# Redesigning a Minibinder Against a BrnT Family Toxin

The target is a BrnT family toxin from Spirochaetales.

Target sequence: MRLDGIDWDDEKNATNKRLHHVDFEDAQYIFWDGNRLEREDKSEGNTSGEERWQTLGMVGKTLFVVYAERGNAKRIITARIATKKERRSYNGYYQIEGEGWTKAT

Starting binder sequence: DDSKELKEFFKKIRELPKLIKKYNAKEKVTRKDILIQVIRILVFAVKNGFNENSVVGLLEKIAKNGPLSPELQKAIKKLIEEFAEESQ

This is the structural model for those sequences.
């Protein structure tokens, strides 16, 4: 079941489950985290010209999610458990502004 | 490891919206069944070191988006508060 305004490609979700052991149906709940951090994804993998965002959110554990803006929807591209460094950024242990993170709210 | 625990957590989480849907459709799901599932999720989260505040926030939003009645949402919030007091 997909939350309002959230979408994904089923084949990419299947690949993500094999590689990262995270289902997009579960990862989508990070968008309900009012404390989540976001930054624009300017990686070389973004060849489409669409805006992509990296997100750190907490739903029991910290997840790292990349999504693209598609009209009024967010399309999940990848999702995984956050690294130790990313968990520290989410928790604010090391001033996060230098890493480009902004609170989503 | 972390991914296995996360999968088990979300198996329990996915059951809550299903119970709420059946409760709202009057399909042999009671208020008690919903509250027991909330307890199961909270117990699992504590035993496995999940961030309790984020789990609480998720449970409250699931209940609101069911939607559950304001009365039952308040009962869930009270249950969560009692659980937090006992975990201290």
């Amino acid at each position: 079941m997909r939350l309002d305004g959230i979408d994904w490609d089923d084949e990419k979700n299947a690949t993500n489950k094999r590689l990262h052991h995270v289902d997009f149906e579960d990862a989508q709940y990070i968008f309900w985290d009012g404390n989540r951090l976001e930054r624009e994804d300017k990686s070389e993998g973004n060849t489409s010209g669409e805006e992509r965002w990296q997100t750190l959110g907490m739903v029991g554990k910290t997840l790292f999610v990349v999504y693209a803006e598609r009209g009024n929807a967010k399309r999940i591209i990848t999702a995984r458990i956050a690294t130790k460094k990313e968990r520290r950024s989410y928790n604010g242990y090391y001033q996060i502004e230098g890493e480009g993170w902004t609170k989503a709210t | 490891d972390d991914s296995k625990e996360l999968k088990e957590f979300f198996k329990k989480i996915r059951e809550l919206p299903k119970l709420i849907k059946k409760y709202n459709a009057k399909e042999k799901v009671t208020r008690k069944d919903i509250l027991i599932q909330v307890i199961r999720i909270l117990v699992f989260a504590v035993k496995n070191g999940f961030n309790e505040n984020s789990v609480v926030g998720l449970l409250e939003k699931i209940a609101k988006n069911g939607p559950l009645s304001p009365e039952l949402q308040k009962a869930i919030k009270k249950l969560i508060e009692e659980f937090a007091e006992e975990s201290q």

Every structure and every binding effect described here was computed, not observed in an experiment.

## 1. F50->K and I62->V

The model suggested that F50->K together with I62->V left affinity for the target far lower than before. In the starting design, the first incumbent, F50 sat in a loop and packed on the target's G60 and K61, while I62, in helix 3, only grazed W32. The variant's predicted pose was too uncertain to show what replaced those contacts. One plausible factor is charge: a lysine at binder position 50 would sit close to the target's own lysine, K61. The starting design remained the incumbent.

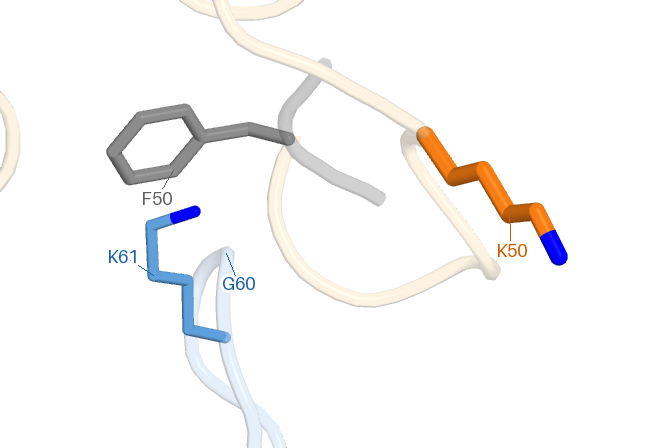
F50->K near the target's G60 and K61, with the old side chain in gray, the new one in orange and the target in blue; the variant is laid onto the earlier design's pose. Each close-up shows one of several predicted models, with close polar atoms joined by dashes; the text counts only contacts that most of the models share.

## 2. F10->N and V55->L

Variant F10->N with V55->L behaved, by prediction, as a severely compromised binder. F10, in helix 1, had packed on the target's D26, Y29 and V59; V55, in helix 3, made only slight contact with G60. No trustworthy pose emerged for the new pair. Asparagine is smaller and polar, so it probably could not replace the broad, greasy ring of phenylalanine. The incumbent was unchanged.

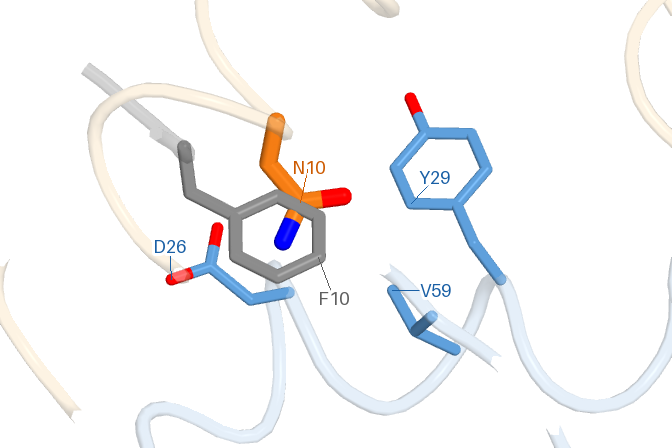
F10->N beside the target's D26, Y29 and V59.

## 3. I13->W and S54->I

Computed for I13->W and S54->I: much weaker binding to the target. I13, in helix 1, had lightly touched Y29. S54, in helix 3, had packed on the target's M58, and its side chain had hydrogen-bonded to the backbone of G60. The new contacts could not be read with confidence. Isoleucine's side chain cannot form a hydrogen bond, which may have contributed, although the bulky tryptophan arrived at the same time. The starting design was kept.

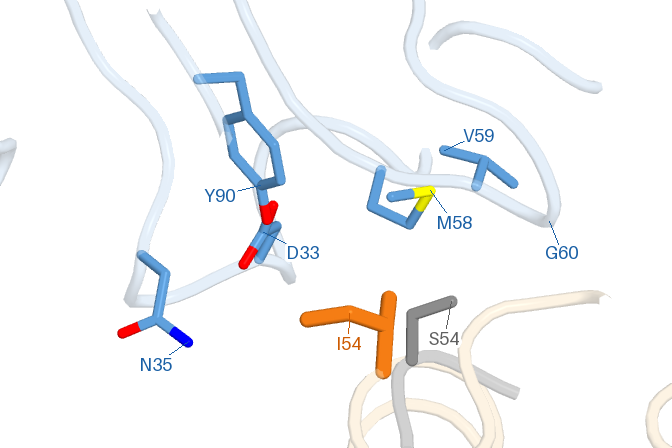
S54->I in its surroundings on the target, including M58, V59 and G60.

## 4. S3->G and K7->M

Change: S3->G and K7->M. Predicted effect on the binder's hold on the target: looser. Both residues lie in helix 1, and both had packed on H21. G3 kept only faint contact with H21 and its neighbors, whereas M7 still packed there. Elsewhere, the binder's D2 gained contact with I81 and L6 with L63, but R14 lost its salt bridge with D23. Losing that pairing of opposite charges may have outweighed the gains. The starting design stayed the incumbent.

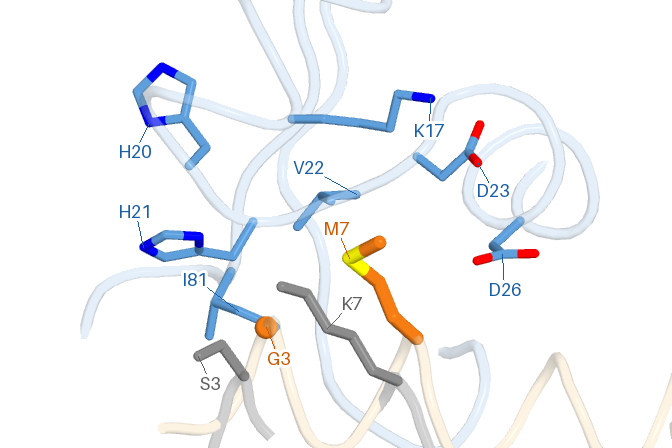
S3->G and K7->M near the target's H20, H21 and I81, with D23 and D26 also drawn.

## 5. L6->M and F50->W

The complex between the target and the L6->M, F50->W variant was predicted to bind far less tightly than the incumbent. L6, in helix 1, had packed on the target's K61 and I81; M6 packed on L63 instead. In the loop, W50 kept F50's contacts with G60 and K61 and added V59. Both replacements were hydrophobic and both still touched the target, so the contacts do not account for so large a predicted loss. The starting design was again retained.

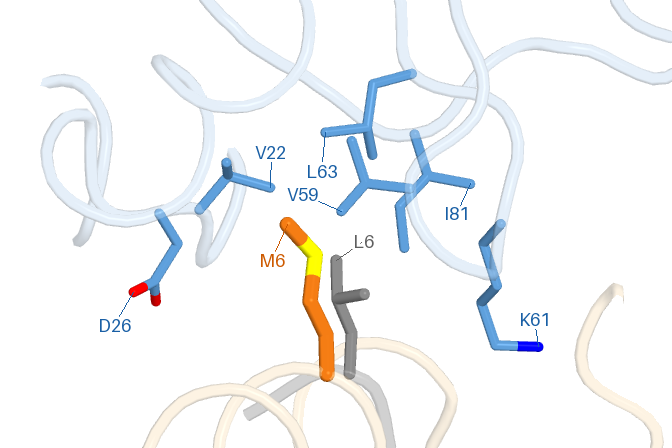
L6->M among the target's K61, L63 and I81, with V22, D26 and V59 nearby.

## 6. L6->I and F50->V

According to the model, L6->I combined with F50->V left affinity for the target far lower than before. The same two positions were involved: L6 against K61 and I81, and F50 against G60 and K61. This time the predicted pose was not reliable enough to describe new contacts. Valine is much smaller than phenylalanine and has no ring, so the loop may have covered less of the target. The two changes cannot be separated, and the incumbent did not move.

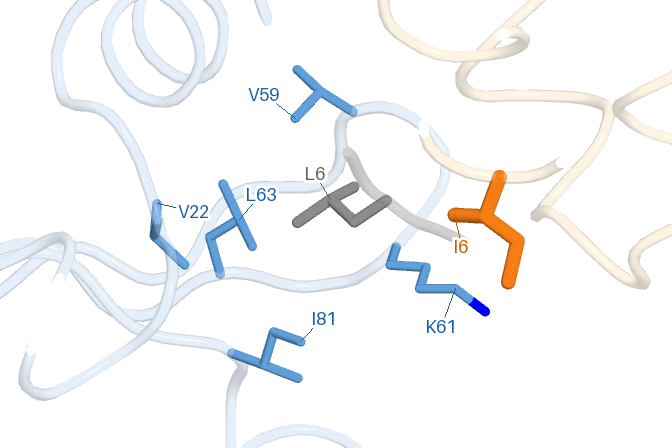
L6->I near the target's K61, L63 and I81, with the variant laid onto the earlier design's pose.

## 7. K7->Q

Variant K7->Q behaved, in the model, as an improved binder. K7, in helix 1, had packed on H21. Q7 instead used its side chain to hydrogen-bond to the backbone of H21. F10 lost its packing on the target's Y29 but kept D26 and V59. Glutamine is polar and uncharged, and the new hydrogen bond is a likely reason for the gain. This was a single substitution, so the predicted improvement belongs to it. The K7->Q design became the incumbent.

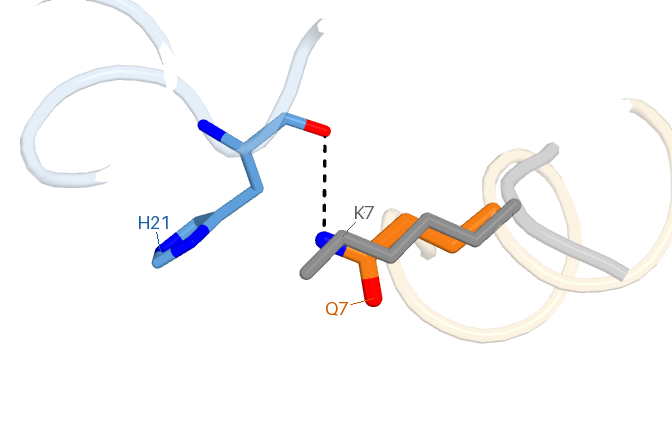
K7->Q beside the target's H21.

## 8. D2->E and G57->E

Computed for D2->E and G57->E, added to K7->Q: tighter binding to the target. Near the start of helix 1, D2 had made no steady contact with the target. E2 packed on K61 and I81 and formed a salt bridge with R87. G57, in helix 3, touched nothing on the target, and neither did E57. Glutamate carries the same charge as aspartate on a longer side chain, which may have helped it engage R87. The share owed to G57->E remains unknown. The design carrying all three substitutions became the incumbent.

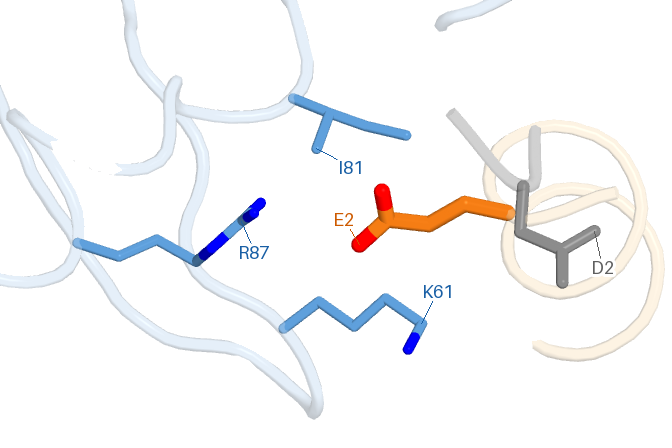
D2->E near the target's K61, I81 and R87.

## 9. E2->V and F10->Q

Change: E2->V and F10->Q. Predicted effect on the binder's hold on the target: far looser. Before the change, E2 packed on K61 and I81 and paired with R87, while F10 packed on D26 and V59. The variant gave no dependable pose. Valine has no charge to offer R87, and glutamine has no aromatic ring, so either loss could have mattered; the pair does not show which. The incumbent held its place.

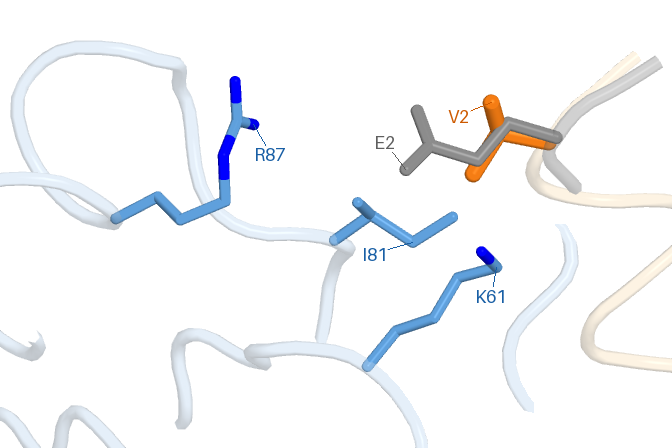
E2->V by the target's K61, I81 and R87.

## 10. I62->L

The complex between the target and the I62->L variant was predicted to bind about as tightly as the incumbent. I62, in helix 3, had only brushed the target's Y29 and W32, whereas L62 packed on both. Leucine and isoleucine are equally hydrophobic and similar in size, which may be why the fuller contact brought no predicted benefit. The substitution was not carried forward.

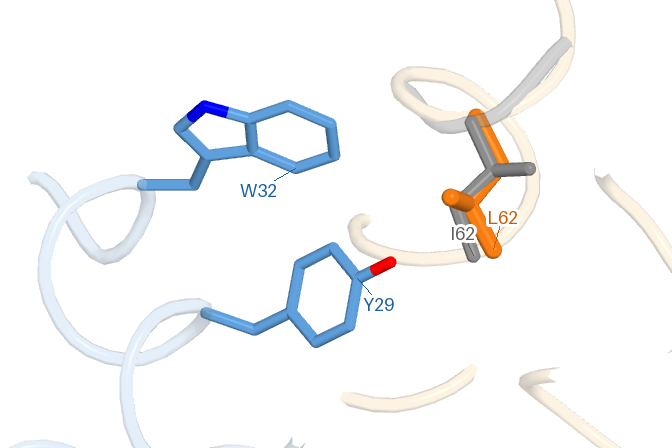
I62->L next to the target's Y29 and W32.

## 11. A63->P

The model suggested that A63->P left affinity for the target far lower than before. A63 is in helix 3 and had no steady contact with the target, and P63 had none either. The one recorded loss was distant: S3, in helix 1, no longer packed on H21. Proline commonly disrupts helices, so the damage was probably to the binder's own fold rather than to a direct contact. The incumbent was retained.

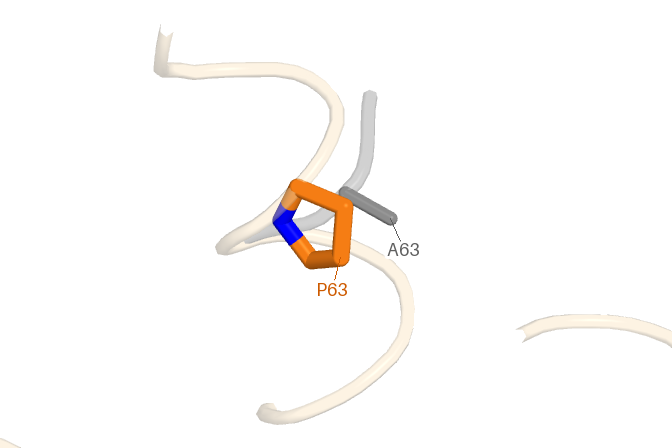
A63->P in helix 3, with no target residue close enough to be drawn.

## 12. L58->I

Variant L58->I behaved as a badly compromised binder in the prediction. L58, in helix 3, had packed on the target's Y29 and W32; I58 packed on V59 instead. I62 gained packing on W32, but N65 lost its own, and L6 lost K61. Isoleucine is as greasy as leucine but branches differently, so shape rather than hydrophobicity is the likelier problem. The incumbent stayed in place.

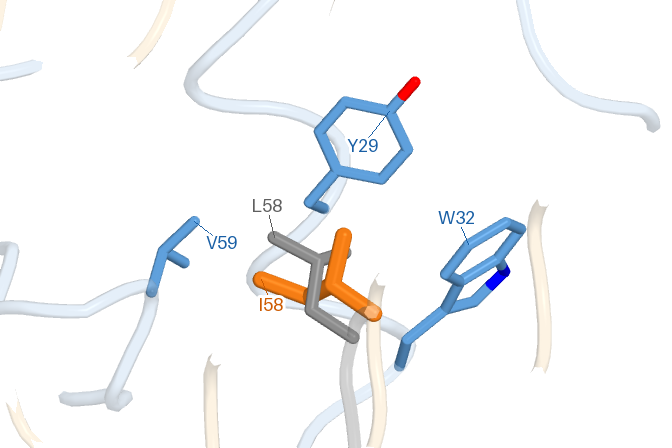
L58->I among the target's Y29, W32 and V59.

## 13. E2->Y and Q7->T

Computed for E2->Y and Q7->T: much weaker binding to the target. Y2 barely reached K61 and I81 and lost the salt bridge with R87. T7 only skimmed H21, without Q7's hydrogen bond to that residue's backbone. L6 also lost K61, while S54 gained a hydrogen bond to the backbone of the target's M58. Tyrosine carries no negative charge to pair with R87, a plausible part of the loss. The incumbent did not change.

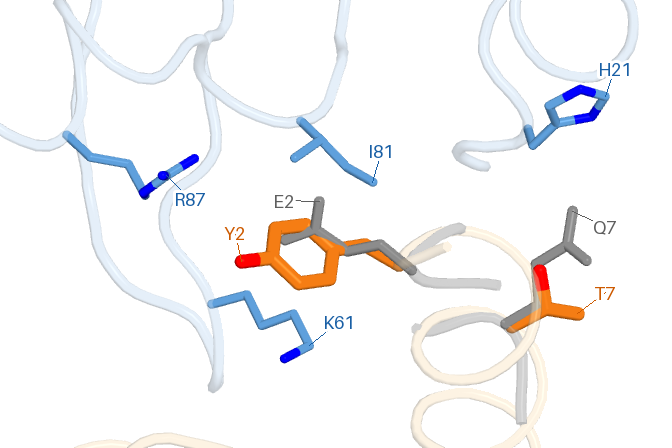
E2->Y and Q7->T near the target's H21, K61, I81 and R87.

## 14. K21->Q and L58->I

Change: K21->Q and L58->I. Predicted effect on the binder's hold on the target: far looser. K21, in helix 1, had no steady target contact, and Q21 made none. I58 again left Y29 and W32 for V59. N65 lost its packing on W32, and S3 lost H21. With position 21 away from the target, the different shape of isoleucine at 58 is the likelier cause. The incumbent was kept.

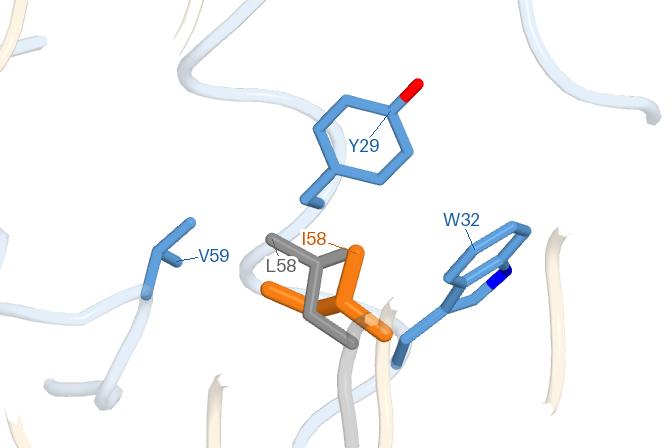
L58->I, here made alongside K21->Q, by the target's Y29, W32 and V59.

## 15. S3->V and L6->F

The complex between the target and the S3->V, L6->F variant was predicted to bind less tightly than the incumbent. V3 kept S3's packing on H21 and added I81. F6 kept I81 and gained V22 and L63, but gave up K61. F10 also regained Y29. Contact was broader overall, yet the prediction worsened; perhaps the larger phenylalanine fitted less well than leucine, though the contacts do not settle it. The incumbent remained.

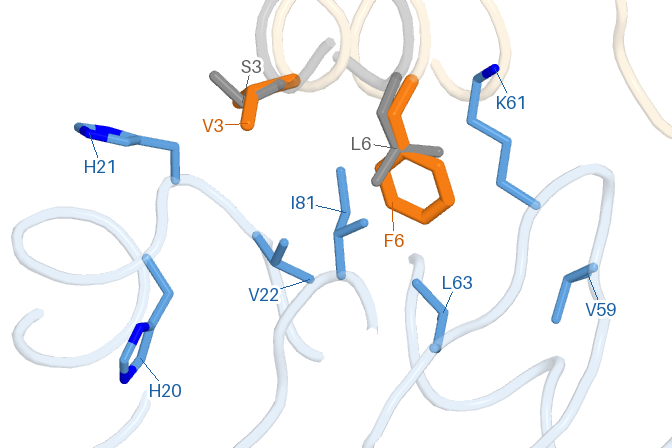
S3->V and L6->F near the target's H21, V22, L63 and I81.

## 16. F10->M and L58->I

In the model, F10->M with L58->I left affinity for the target far lower than before. M10 packed on D26, Y29 and V59, one residue more than F10 had in the incumbent. I58 once more exchanged Y29 and W32 for V59, N65 lost W32, and L6 lost K61. I62 gained W32, and S54 gained a hydrogen bond to the backbone of M58. The misplaced isoleucine probably contributed, since it had fared equally badly alone; the effect of methionine stays unclear. Nothing was carried forward.

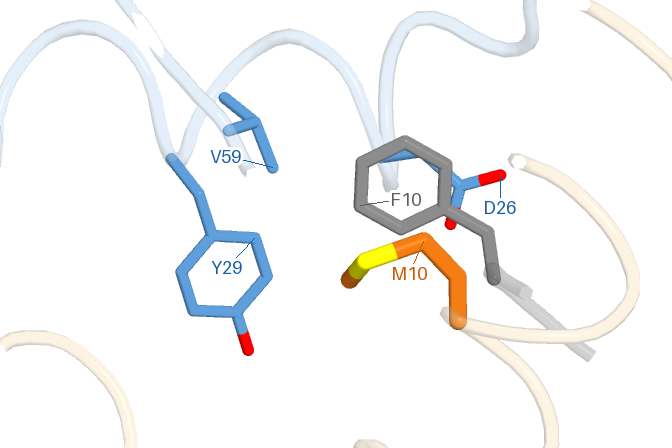
F10->M beside the target's D26, Y29 and V59.

## 17. L6->S

Variant L6->S was predicted to behave as a severely compromised binder. S6 barely touched K61 and I81, where L6 had packed. E2 lost its packing on the same two residues, and Q7 lost its hydrogen bond to H21. New packing by F9 on G60 and by R14 on E25 did not compensate. Serine is small and polar, so it likely left this greasy contact unfilled. The incumbent was unchanged.

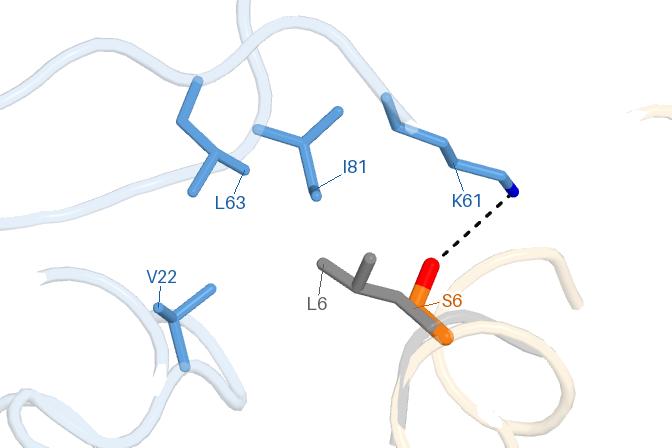
L6->S near the target's V22, K61, L63 and I81.

## 18. F10->A

Computed for F10->A: much weaker binding to the target. F10 had packed on D26 and V59, and no reliable pose was available to show what alanine did there. Alanine is hydrophobic but tiny, so the loss of the aromatic ring's bulk is the probable reason. As the only substitution, it ties the predicted loss directly to this position. The incumbent stood.

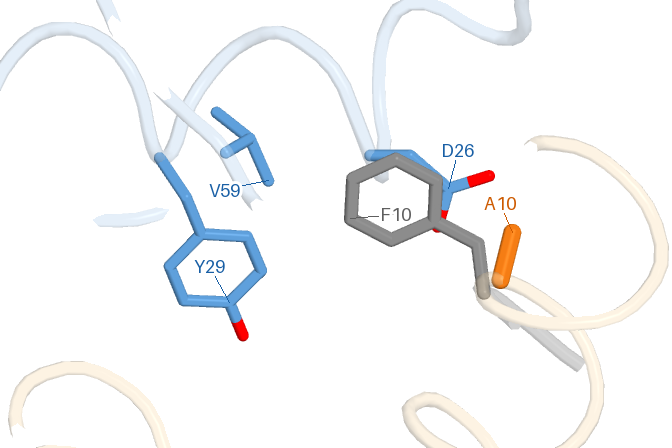
F10->A by the target's D26, Y29 and V59.

## The final design

The best design overall was the one from section 8, which joins K7->Q, D2->E and G57->E. It was predicted to bind better than the starting design.

Final binder sequence: DESKELQEFFKKIRELPKLIKKYNAKEKVTRKDILIQVIRILVFAVKNGFNENSVVELLEKIAKNGPLSPELQKAIKKLIEEFAEESQ

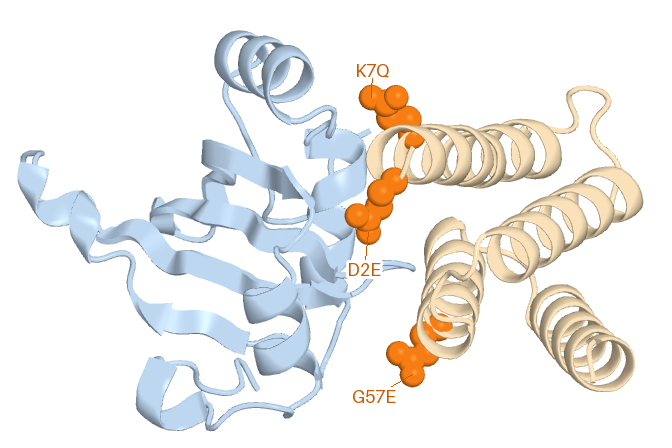
The whole final complex, with the target in pale blue, the binder in pale orange and the side chains that differ from the start as orange spheres.

## What this target wants from a binder

The predictions favor a helix 1 that presents different chemistry along its length. Position 10 wants a large aromatic side chain against D26 and V59: alanine alone was predicted to be very costly, and asparagine, glutamine and methionine all appeared in poor pairs. Position 6 wants leucine against K61 and I81. Serine alone did badly there, while methionine, isoleucine and phenylalanine failed only in company, so their own effects are less certain.

Position 7 favors glutamine, which can hydrogen-bond to the backbone of H21. Position 2 appears to suit glutamate, which can pair with the positive R87, although its benefit was never separated from that of G57->E. R14, paired with the negative D23 and D26, was never substituted, but its charge suits that site.

In helix 3, position 58 wants leucine against Y29 and W32; isoleucine was predicted to do badly every time, including alone. Position 62 tolerates either isoleucine or leucine. Proline at 63 is best avoided, even though that residue faces away from the target. S54, with its hydrogen bond to G60, and F50, packed on G60 and K61, look worth keeping, but both were tested only in pairs.

The broader lesson is that added contact did not guarantee a better prediction. The favored changes supplied polar or charged partners at the edge of helix 1 while leaving the hydrophobic residues at 6, 10 and 58 intact.